# Side-chain chemistry at the interface between a minibinder and EsiB

The site on secretory immunoglobulin A-binding protein EsiB, from the Burkholderia cepacia complex, posed a problem of mixed chemistry. Its helices and loops set aromatic and aliphatic side chains among many acidic groups and a few basic ones, so a binder had to cover nonpolar surface while accommodating the charges beside it.

Target sequence: MDASYSEIIVRAEDALNSGNTRKTMALLRPLIEKGVPAALFLYSHFCISTSETDSEFDERRIGILHVLNDLGYAPGIYELGVCYETGDLVEVDKNIAAALYKKAAELGYPKGKLSHGLDLYHGSGGIKKSRALGLKFIRLAMDDNVEGAEVEWHRLKGTRT

Starting 63-residue minibinder: MKTIKEKAEEIKEELKEVLESEEVKSEELKEIIKRIPINLKKGNGSVAIMREVSFYIVLLLKR

Folding the sequences together gives this model.
Amino acid sequence: MDASYSEIIVRAEDALNSGNTRKTMALLRPLIEKGVPAALFLYSHFCISTSETDSEFDERRIGILHVLNDLGYAPGIYELGVCYETGDLVEVDKNIAAALYKKAAELGYPKGKLSHGLDLYHGSGGIKKSRALGLKFIRLAMDDNVEGAEVEWHRLKGTRT
Amino acid sequence: MKTIKEKAEEIKEELKEVLESEEVKSEELKEIIKRIPINLKKGNGSVAIMREVSFYIVLLLKR
Repeated sequence: MDASYSEIIVRAEDALNSGNTRKTMALLRPLIEKGVPAALFLYSHFCISTSETDSEFDERRIGILHVLNDLGYAPGIYELGVCYETGDLVEVDKNIAAALYKKAAELGYPKGKLSHGLDLYHGSGGIKKSRALGLKFIRLAMDDNVEGAEVEWHRLKGTRT
Repeated sequence: MKTIKEKAEEIKEELKEVLESEEVKSEELKEIIKRIPINLKKGNGSVAIMREVSFYIVLLLKR
């Protein structure tokens, strides 16, 4: 990604976190038009209430998450997995969720490593159970400073013995 | 009086406390989920917090 796009994305995220969706959209629009994955990702997170209904926003958000999955953009893959696990925007499907967490983990996404590690540890979502491999992924998430990974590591290590 | 962002922050902290307690109470988690501001799908001013909330929910659901 162009280094200037990275700076624009940081500014757009700051504007979004401050609730300034007009500034967010103004910064993102050129990057969205170019298909920049990080810009598409941010665009999936806010509603433009003057120009779309809740239903139209829902369709846009899930549509973008599927595009990000096709592009291999790990943060989007992970969030699509969360949608399938919780039933947000889609019907619950824990098998699809687990596959998406695995994909995000294989791309190096820290939260994906933790969620995939837990699926391995428990044998969840059609993932073949492996406590040892699960703990390795949870450890990798700890090494990436994923919040909650250390708690899960100690909780699960304590039950092994 | 509380903004959607403030409500989301409170929920995040409650989920974090549940996670760090090393105990999972199914009914407590259900009550916390019920208070999640569904209107945060609109995202304005609370997107980063809701991403964290969703992450904590997933962690707790997998226990």

All structures and binding effects came from a predictive model's assessment of the interface, and none was measured. Each step mutated the running best, initially the starting design, and was compared with it.

## 1. p.Ala48Asp+p.Leu59Asp

In the binder's fourth helix, Ala48 grazed target Asn17 and Leu59 rested against target Leu114. With both changed to aspartate, the design came out far behind in the prediction. It could not be placed reliably on the target. A carboxylate beside Leu114 was plausibly costly, although the two mutations were not separated.

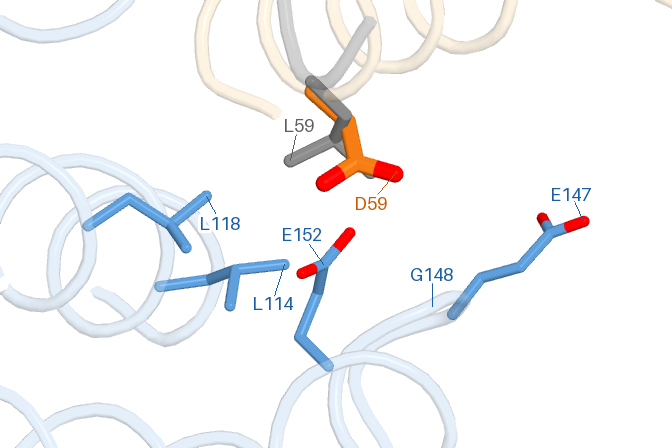
Binder p.Leu59Asp, with the old side chain gray, the new one orange, and target residues including Leu114, Leu118 and Glu152 blue. The close-ups each come from a single predicted structure, whose polar contacts are dashed; some don't hold up in repeat predictions, and the text doesn't count them.

## 2. p.Phe55His+p.Lys62His

On the same helix, Phe55 contacted target Tyr78, Lys111, Leu114 and Val146, while Lys62 formed salt bridges with target Glu85 and Asp119. The predicted effect was negative. His55 hydrogen-bonded to the target's Glu147 backbone, and His62 to Asp119, but both salt bridges disappeared. Histidine, shorter and mostly neutral, probably substituted poorly for lysine between the two acids.

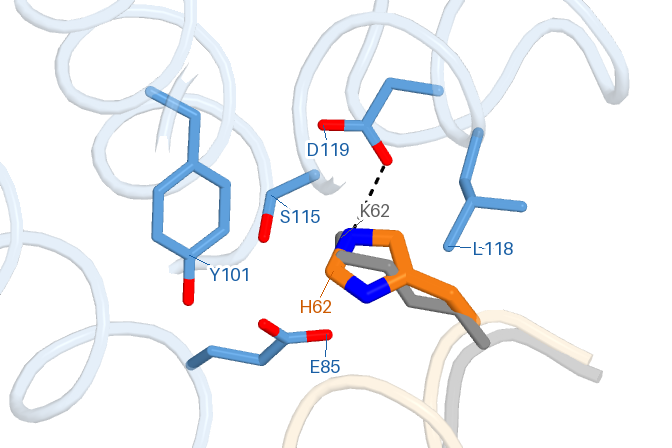
Binder p.Lys62His with target Glu85, Tyr101 and Asp119.

## 3. p.Phe55Tyr+p.Arg63Val

Phe55, beside target Tyr78, gained a hydroxyl. Valine replaced the terminal Arg63, which paired with target Glu152 and lay against target Arg155 despite their like charges. The variant was predicted to bind more weakly. Tyr55 exchanged target Leu114 and Val146 for Glu147, and Val63 made only slight contact. The lost terminal salt bridge may have contributed.

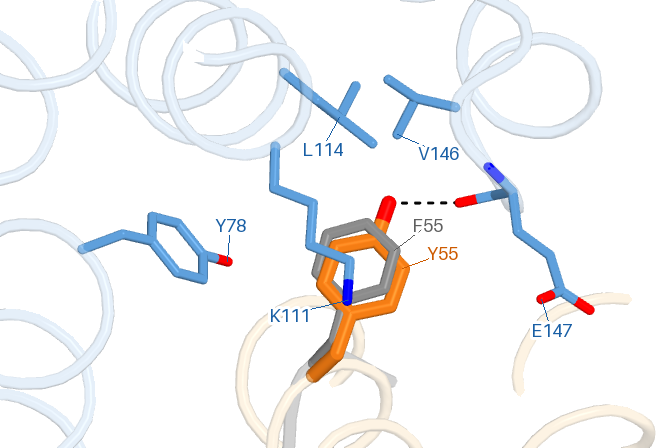
Binder p.Phe55Tyr with target Tyr78, Lys111 and Glu147.

## 4. p.Lys16Glu+p.Lys62Arg

Lys16, in the binder's first helix, paired with target Glu147, and Lys62 bridged target Glu85 and Asp119. These mutations were expected to reduce affinity sharply. No dependable complex emerged. Glu16 may have repelled Glu147, or arginine's broader head may have fitted the lysine site poorly despite conserving the charge.

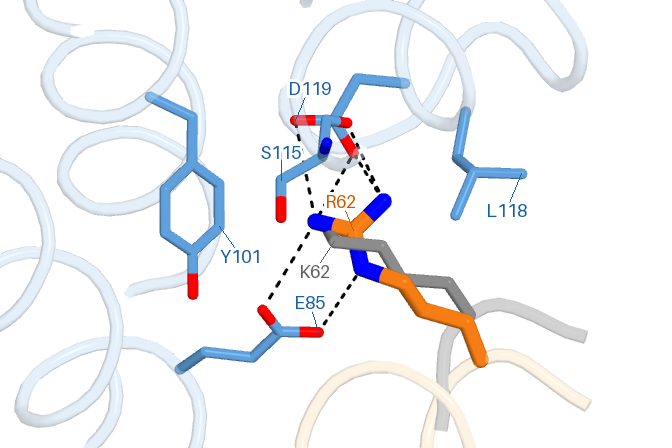
Binder p.Lys62Arg among target Glu85, Leu118 and Asp119.

## 5. p.Ala48Ser+p.Arg63Asp

Binder Ala48 lay at the fringe near target Asn17, and Arg63 formed the salt bridge to target Glu152. The pair came out behind in the prediction. Its binding geometry was uncertain, but exchanging a cation for an acid near Glu152 could have turned attraction into repulsion.

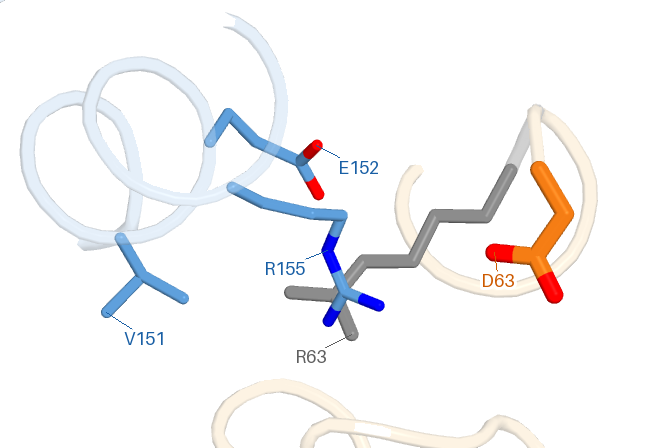
Binder p.Arg63Asp near target Val151, Glu152 and Arg155.

## 6. p.Gly45Glu+p.Phe55His

Gly45, in a binder loop, brushed target Leu16, Asn17 and Gly19, while Phe55 sat among target Tyr78, Lys111, Leu114 and Val146. The predicted effect was positive, and this design became the running best.

Glu45 remained peripheral, although neighboring Asn44 gained contact with target Phe46. His55 lay against target Lys111 and Glu147 and hydrogen-bonded to both Tyr78 and the Glu147 backbone. An imidazole can donate and accept hydrogen bonds, which may have suited these partners. The gain could not be assigned to either mutation, but it strengthened the suspicion that His62 was the liability in step 2.

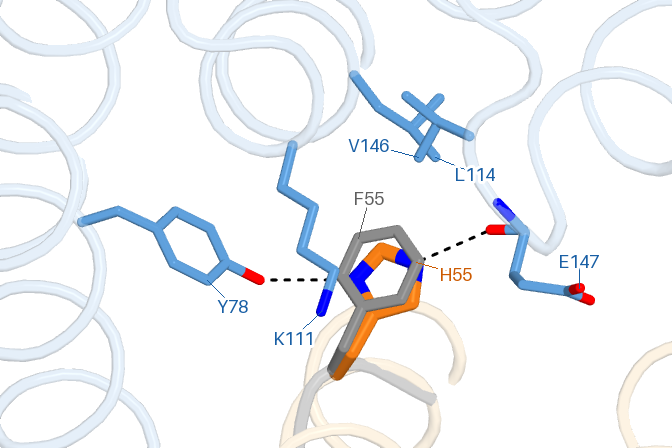
Binder p.Phe55His with target Tyr78, Lys111 and Glu147.

## 7. p.Arg51Thr+p.His55Asn

Arg51, in the fourth helix, stretched along target Phe41 and His45 and paired with Glu13 and Glu79. Binder His55 linked target Tyr78 and Glu147. Weaker binding was predicted for the shortened side chains. Thr51 scarcely reached the target, and Asn55 kept only the Tyr78 hydrogen bond, suggesting that lost reach, charge and ring surface were possible costs.

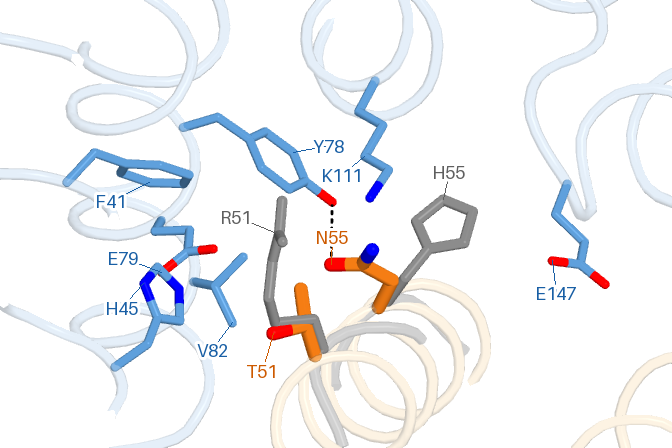
Binder p.Arg51Thr+p.His55Asn with target Phe41, His45, Tyr78 and Glu79.

## 8. p.Asn44Leu+p.Leu61His

The binder's loop residue Asn44 touched target Thr21 and Phe46 and hydrogen-bonded to the Cys47 backbone. Leu61, in the fourth helix, skimmed target Glu85 and Thr86. The mutations were expected to reduce affinity. Leu44 met target Leu16 and His61 met Thr86, but these contacts apparently did not offset the loss of the backbone bond and of His55's bond to target Tyr78.

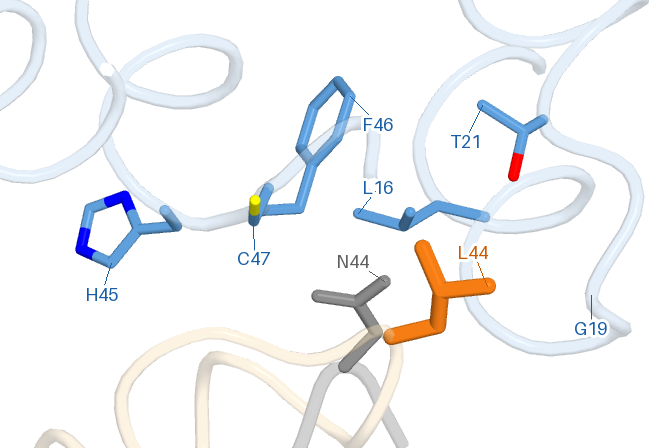
Binder p.Asn44Leu with target Leu16, Phe46 and Cys47.

## 9. p.Val58Leu+p.Arg63Asp

Val58 of the fourth helix sat against target Val82, and Arg63 paired with target Glu152. The predicted effect was strongly negative. Without a reliable placement, no new contacts could be assigned. Crowding by the larger leucine may have compounded the charge reversal already encountered in step 5.

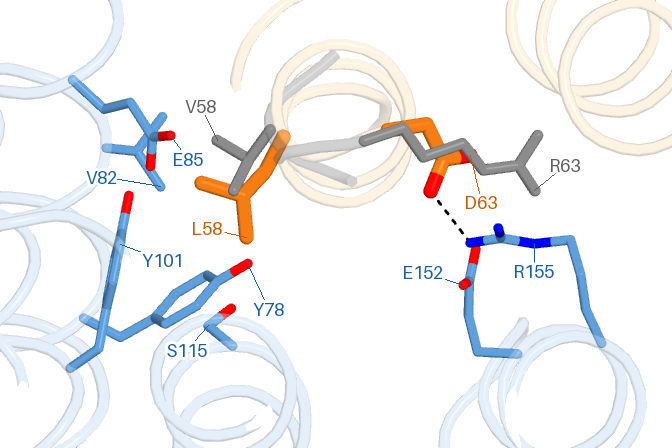
Binder p.Val58Leu+p.Arg63Asp with target Val82, Tyr101, Glu152 and Arg155.

## 10. p.Lys42Gly+p.His55Phe

Lys42, in the binder's third helix, contacted target Phe57 and paired with Asp58. His55, bonded to target Tyr78 and Glu147, reverted to phenylalanine. The variant fell behind the running best in the prediction. Phe55 recovered its original contacts but lacked the hydrogen bonds, and Gly42 could form no salt bridge. Either loss could have accounted for the result.

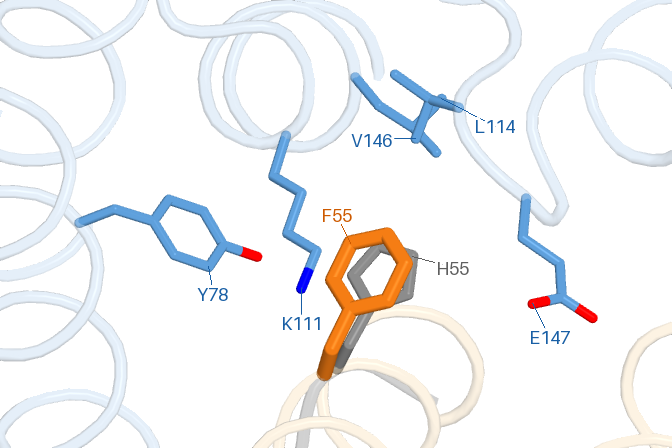
Binder p.His55Phe among target Tyr78, Leu114 and Val146.

## 11. p.Arg51Val+p.Arg63Lys

Both binder arginines engaged target acids: Glu13 and Glu79 for Arg51, and Glu152 for Arg63. The design was predicted to bind much more weakly. Val51 made only glancing contacts, and Lys63 stayed beside target Arg155 without pairing with Glu152. Salt bridges gained elsewhere did not compensate, which suggested that the placement of a charge mattered as well as its sign.

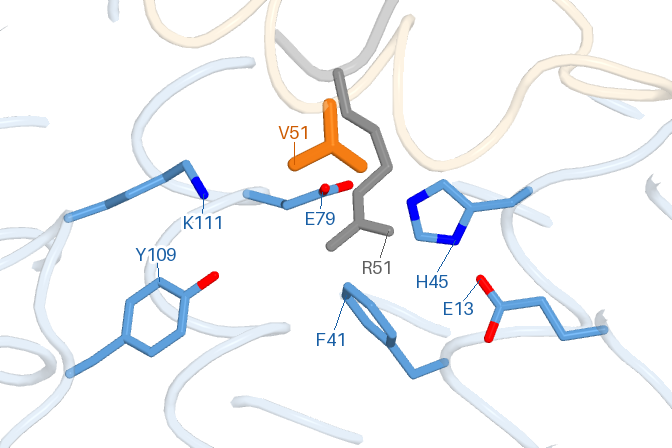
Binder p.Arg51Val with target Glu13, Phe41, His45 and Glu79.

## 12. p.Glu45His+p.Leu59Asn

Binder Glu45 lightly touched target Leu16, Asn17 and Gly19, whereas Leu59 lay against target Leu114 and Gly148. A large reduction in affinity was expected, and the model settled on no trustworthy arrangement. Asparagine resembles leucine in size, so its polarity beside Leu114 was one likely problem.

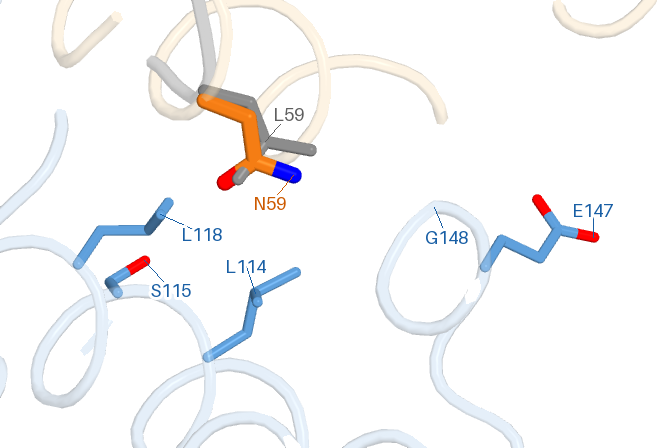
Binder p.Leu59Asn near target Leu114, Leu118 and Gly148.

## 13. p.Glu20Tyr+p.Leu59Asn

Asparagine again replaced Leu59 beside target Leu114, now with a mutation of Glu20, a first-helix residue that just reached target Val151. This pair came out far behind in the prediction, with its contacts unresolved. Together with steps 1 and 12, it implicated polarity at binder position 59, although that change was never tested alone.

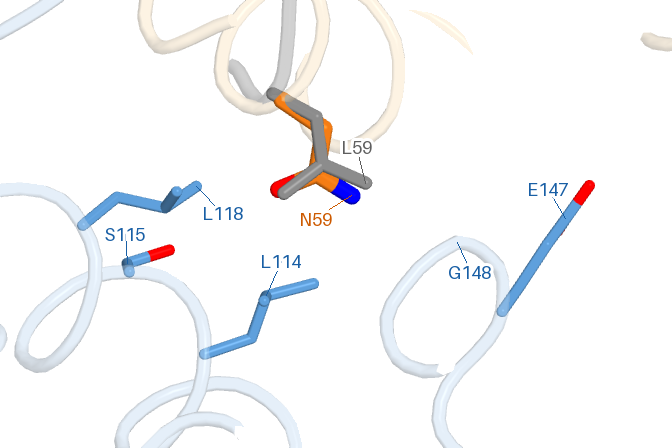
Binder p.Leu59Asn with target Leu114, Ser115 and Gly148.

## 14. p.Arg51Tyr+p.Val58Leu

Binder Arg51 combined contacts to target Phe41 and His45 with its salt bridges, and Val58 touched target Val82. The predicted effect was negative. Tyr51 hydrogen-bonded to His45 but offered no charge to the target's acids, while Leu58 shifted from Val82 to target Tyr78, Glu85 and Tyr101. Binder His55 also lost its Tyr78 bond, so disturbed local fit may have added to the electrostatic cost.

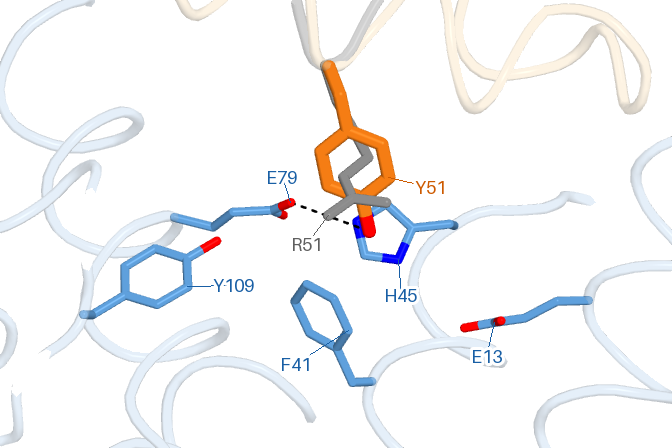
Binder p.Arg51Tyr with target Phe41, His45 and Glu79.

## 15. p.Ala48Lys+p.Leu59Ile

Binder Ala48 had marginal contact with target Asn17, and Leu59 covered target Leu114 and Gly148. The variant was predicted to bind more tightly and became the running best.

Lys48 had no persistent partner, while Ile59 retained Leu114 and reached target Glu152. Isoleucine may have fitted better while preserving nonpolar contact, or lysine may have added long-range attraction to the acidic target. The contacts did not distinguish these explanations.

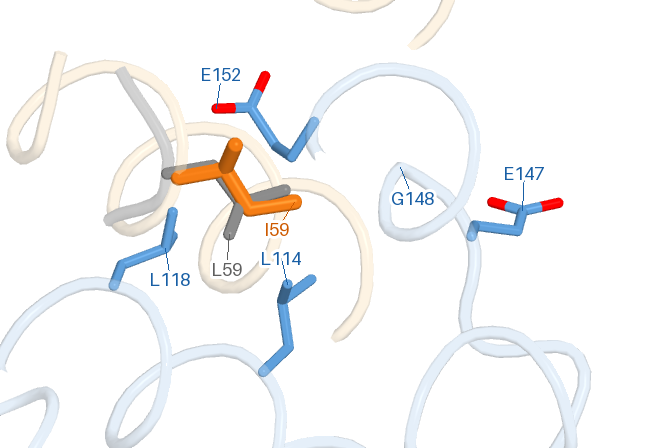
Binder p.Leu59Ile with target Leu114, Gly148 and Glu152.

## 16. p.Asn44Ala+p.Met50Trp

Binder Asn44 engaged target Phe46 and the Cys47 backbone, whereas Met50, in the fourth helix, had no lasting target contact. The pair was expected to reduce affinity. Ala44 touched target Leu16, and Trp50 only grazed target Arg61 and Asp88. Binder Lys41 and Lys42 gained salt bridges, but these perhaps counted for less than the lost asparagine contacts.

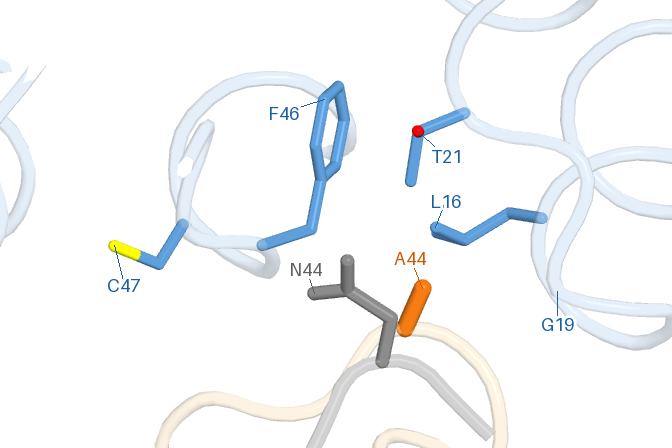
Binder p.Asn44Ala near target Leu16, Phe46 and Cys47.

## 17. p.Asn44Tyr+p.Arg63Met

These mutations replaced the binder amide bonded to target Cys47 and the cation paired with target Glu152. Much weaker binding was predicted. Tyr44 made only faint contact with target Asn17, and Met63 rested on target Arg155 without a salt bridge. Removing polar anchors at both ends of the fourth helix probably explained the size of the decline.

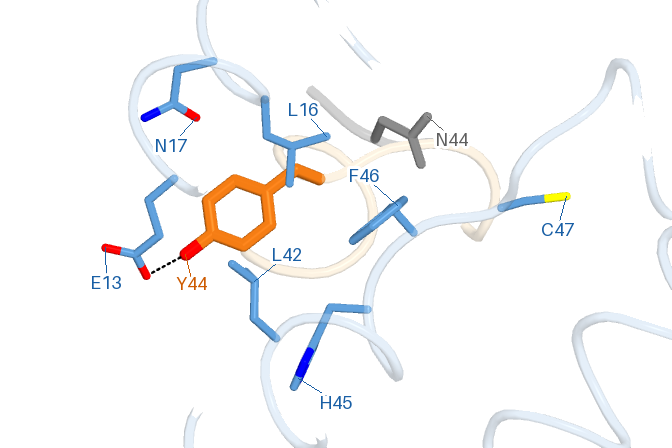
Binder p.Asn44Tyr with target Asn17, Phe46 and Cys47.

## The resulting design and the target's preferences

The best design overall came from step 15 and carried p.Gly45Glu+p.Ala48Lys+p.Phe55His+p.Leu59Ile. It came out far ahead of the starting design in the prediction, with a confidently modelled interface.

Final sequence: MKTIKEKAEEIKEELKEVLESEEVKSEELKEIIKRIPINLKKGNESVKIMREVSHYIVILLKR

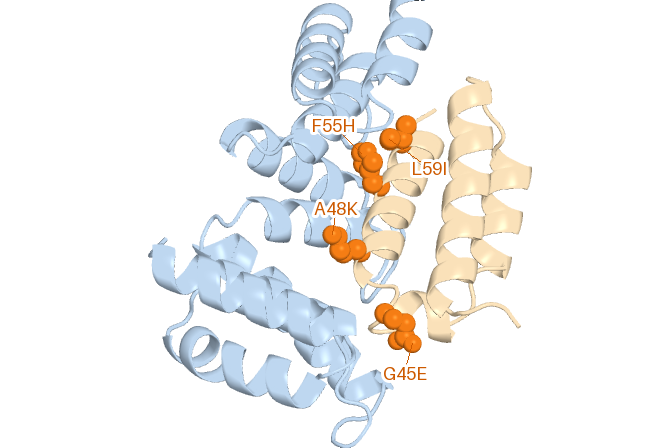
The final complex, with the target pale blue, the binder pale orange, and side chains that differ from the start as orange spheres.

The predictions favored an interface carried by the binder's fourth helix, with long cations placed against target acids: Arg51 at Glu79, Lys62 between Glu85 and Asp119, and the terminal Arg63 at Glu152. Between these, they favored a hydrogen-bonding histidine at position 55, a compact valine at 58, and an aliphatic residue at 59 against target Leu114. Binder Tyr56, which bonded to target Glu147, was never varied. Outside this helix, the preferred design kept Asn44 bonded to the target's Cys47 backbone and Lys42 paired with target Asp58.

Because mutations came in pairs, each positional preference remained an inference, especially for the peripheral Glu45 and Lys48. The predictions disfavored designs that made binder position 59 polar, enlarged Val58, or replaced Asn44, Arg51, Lys62 or Arg63, even where the substitution at 62 or 63 conserved the charge.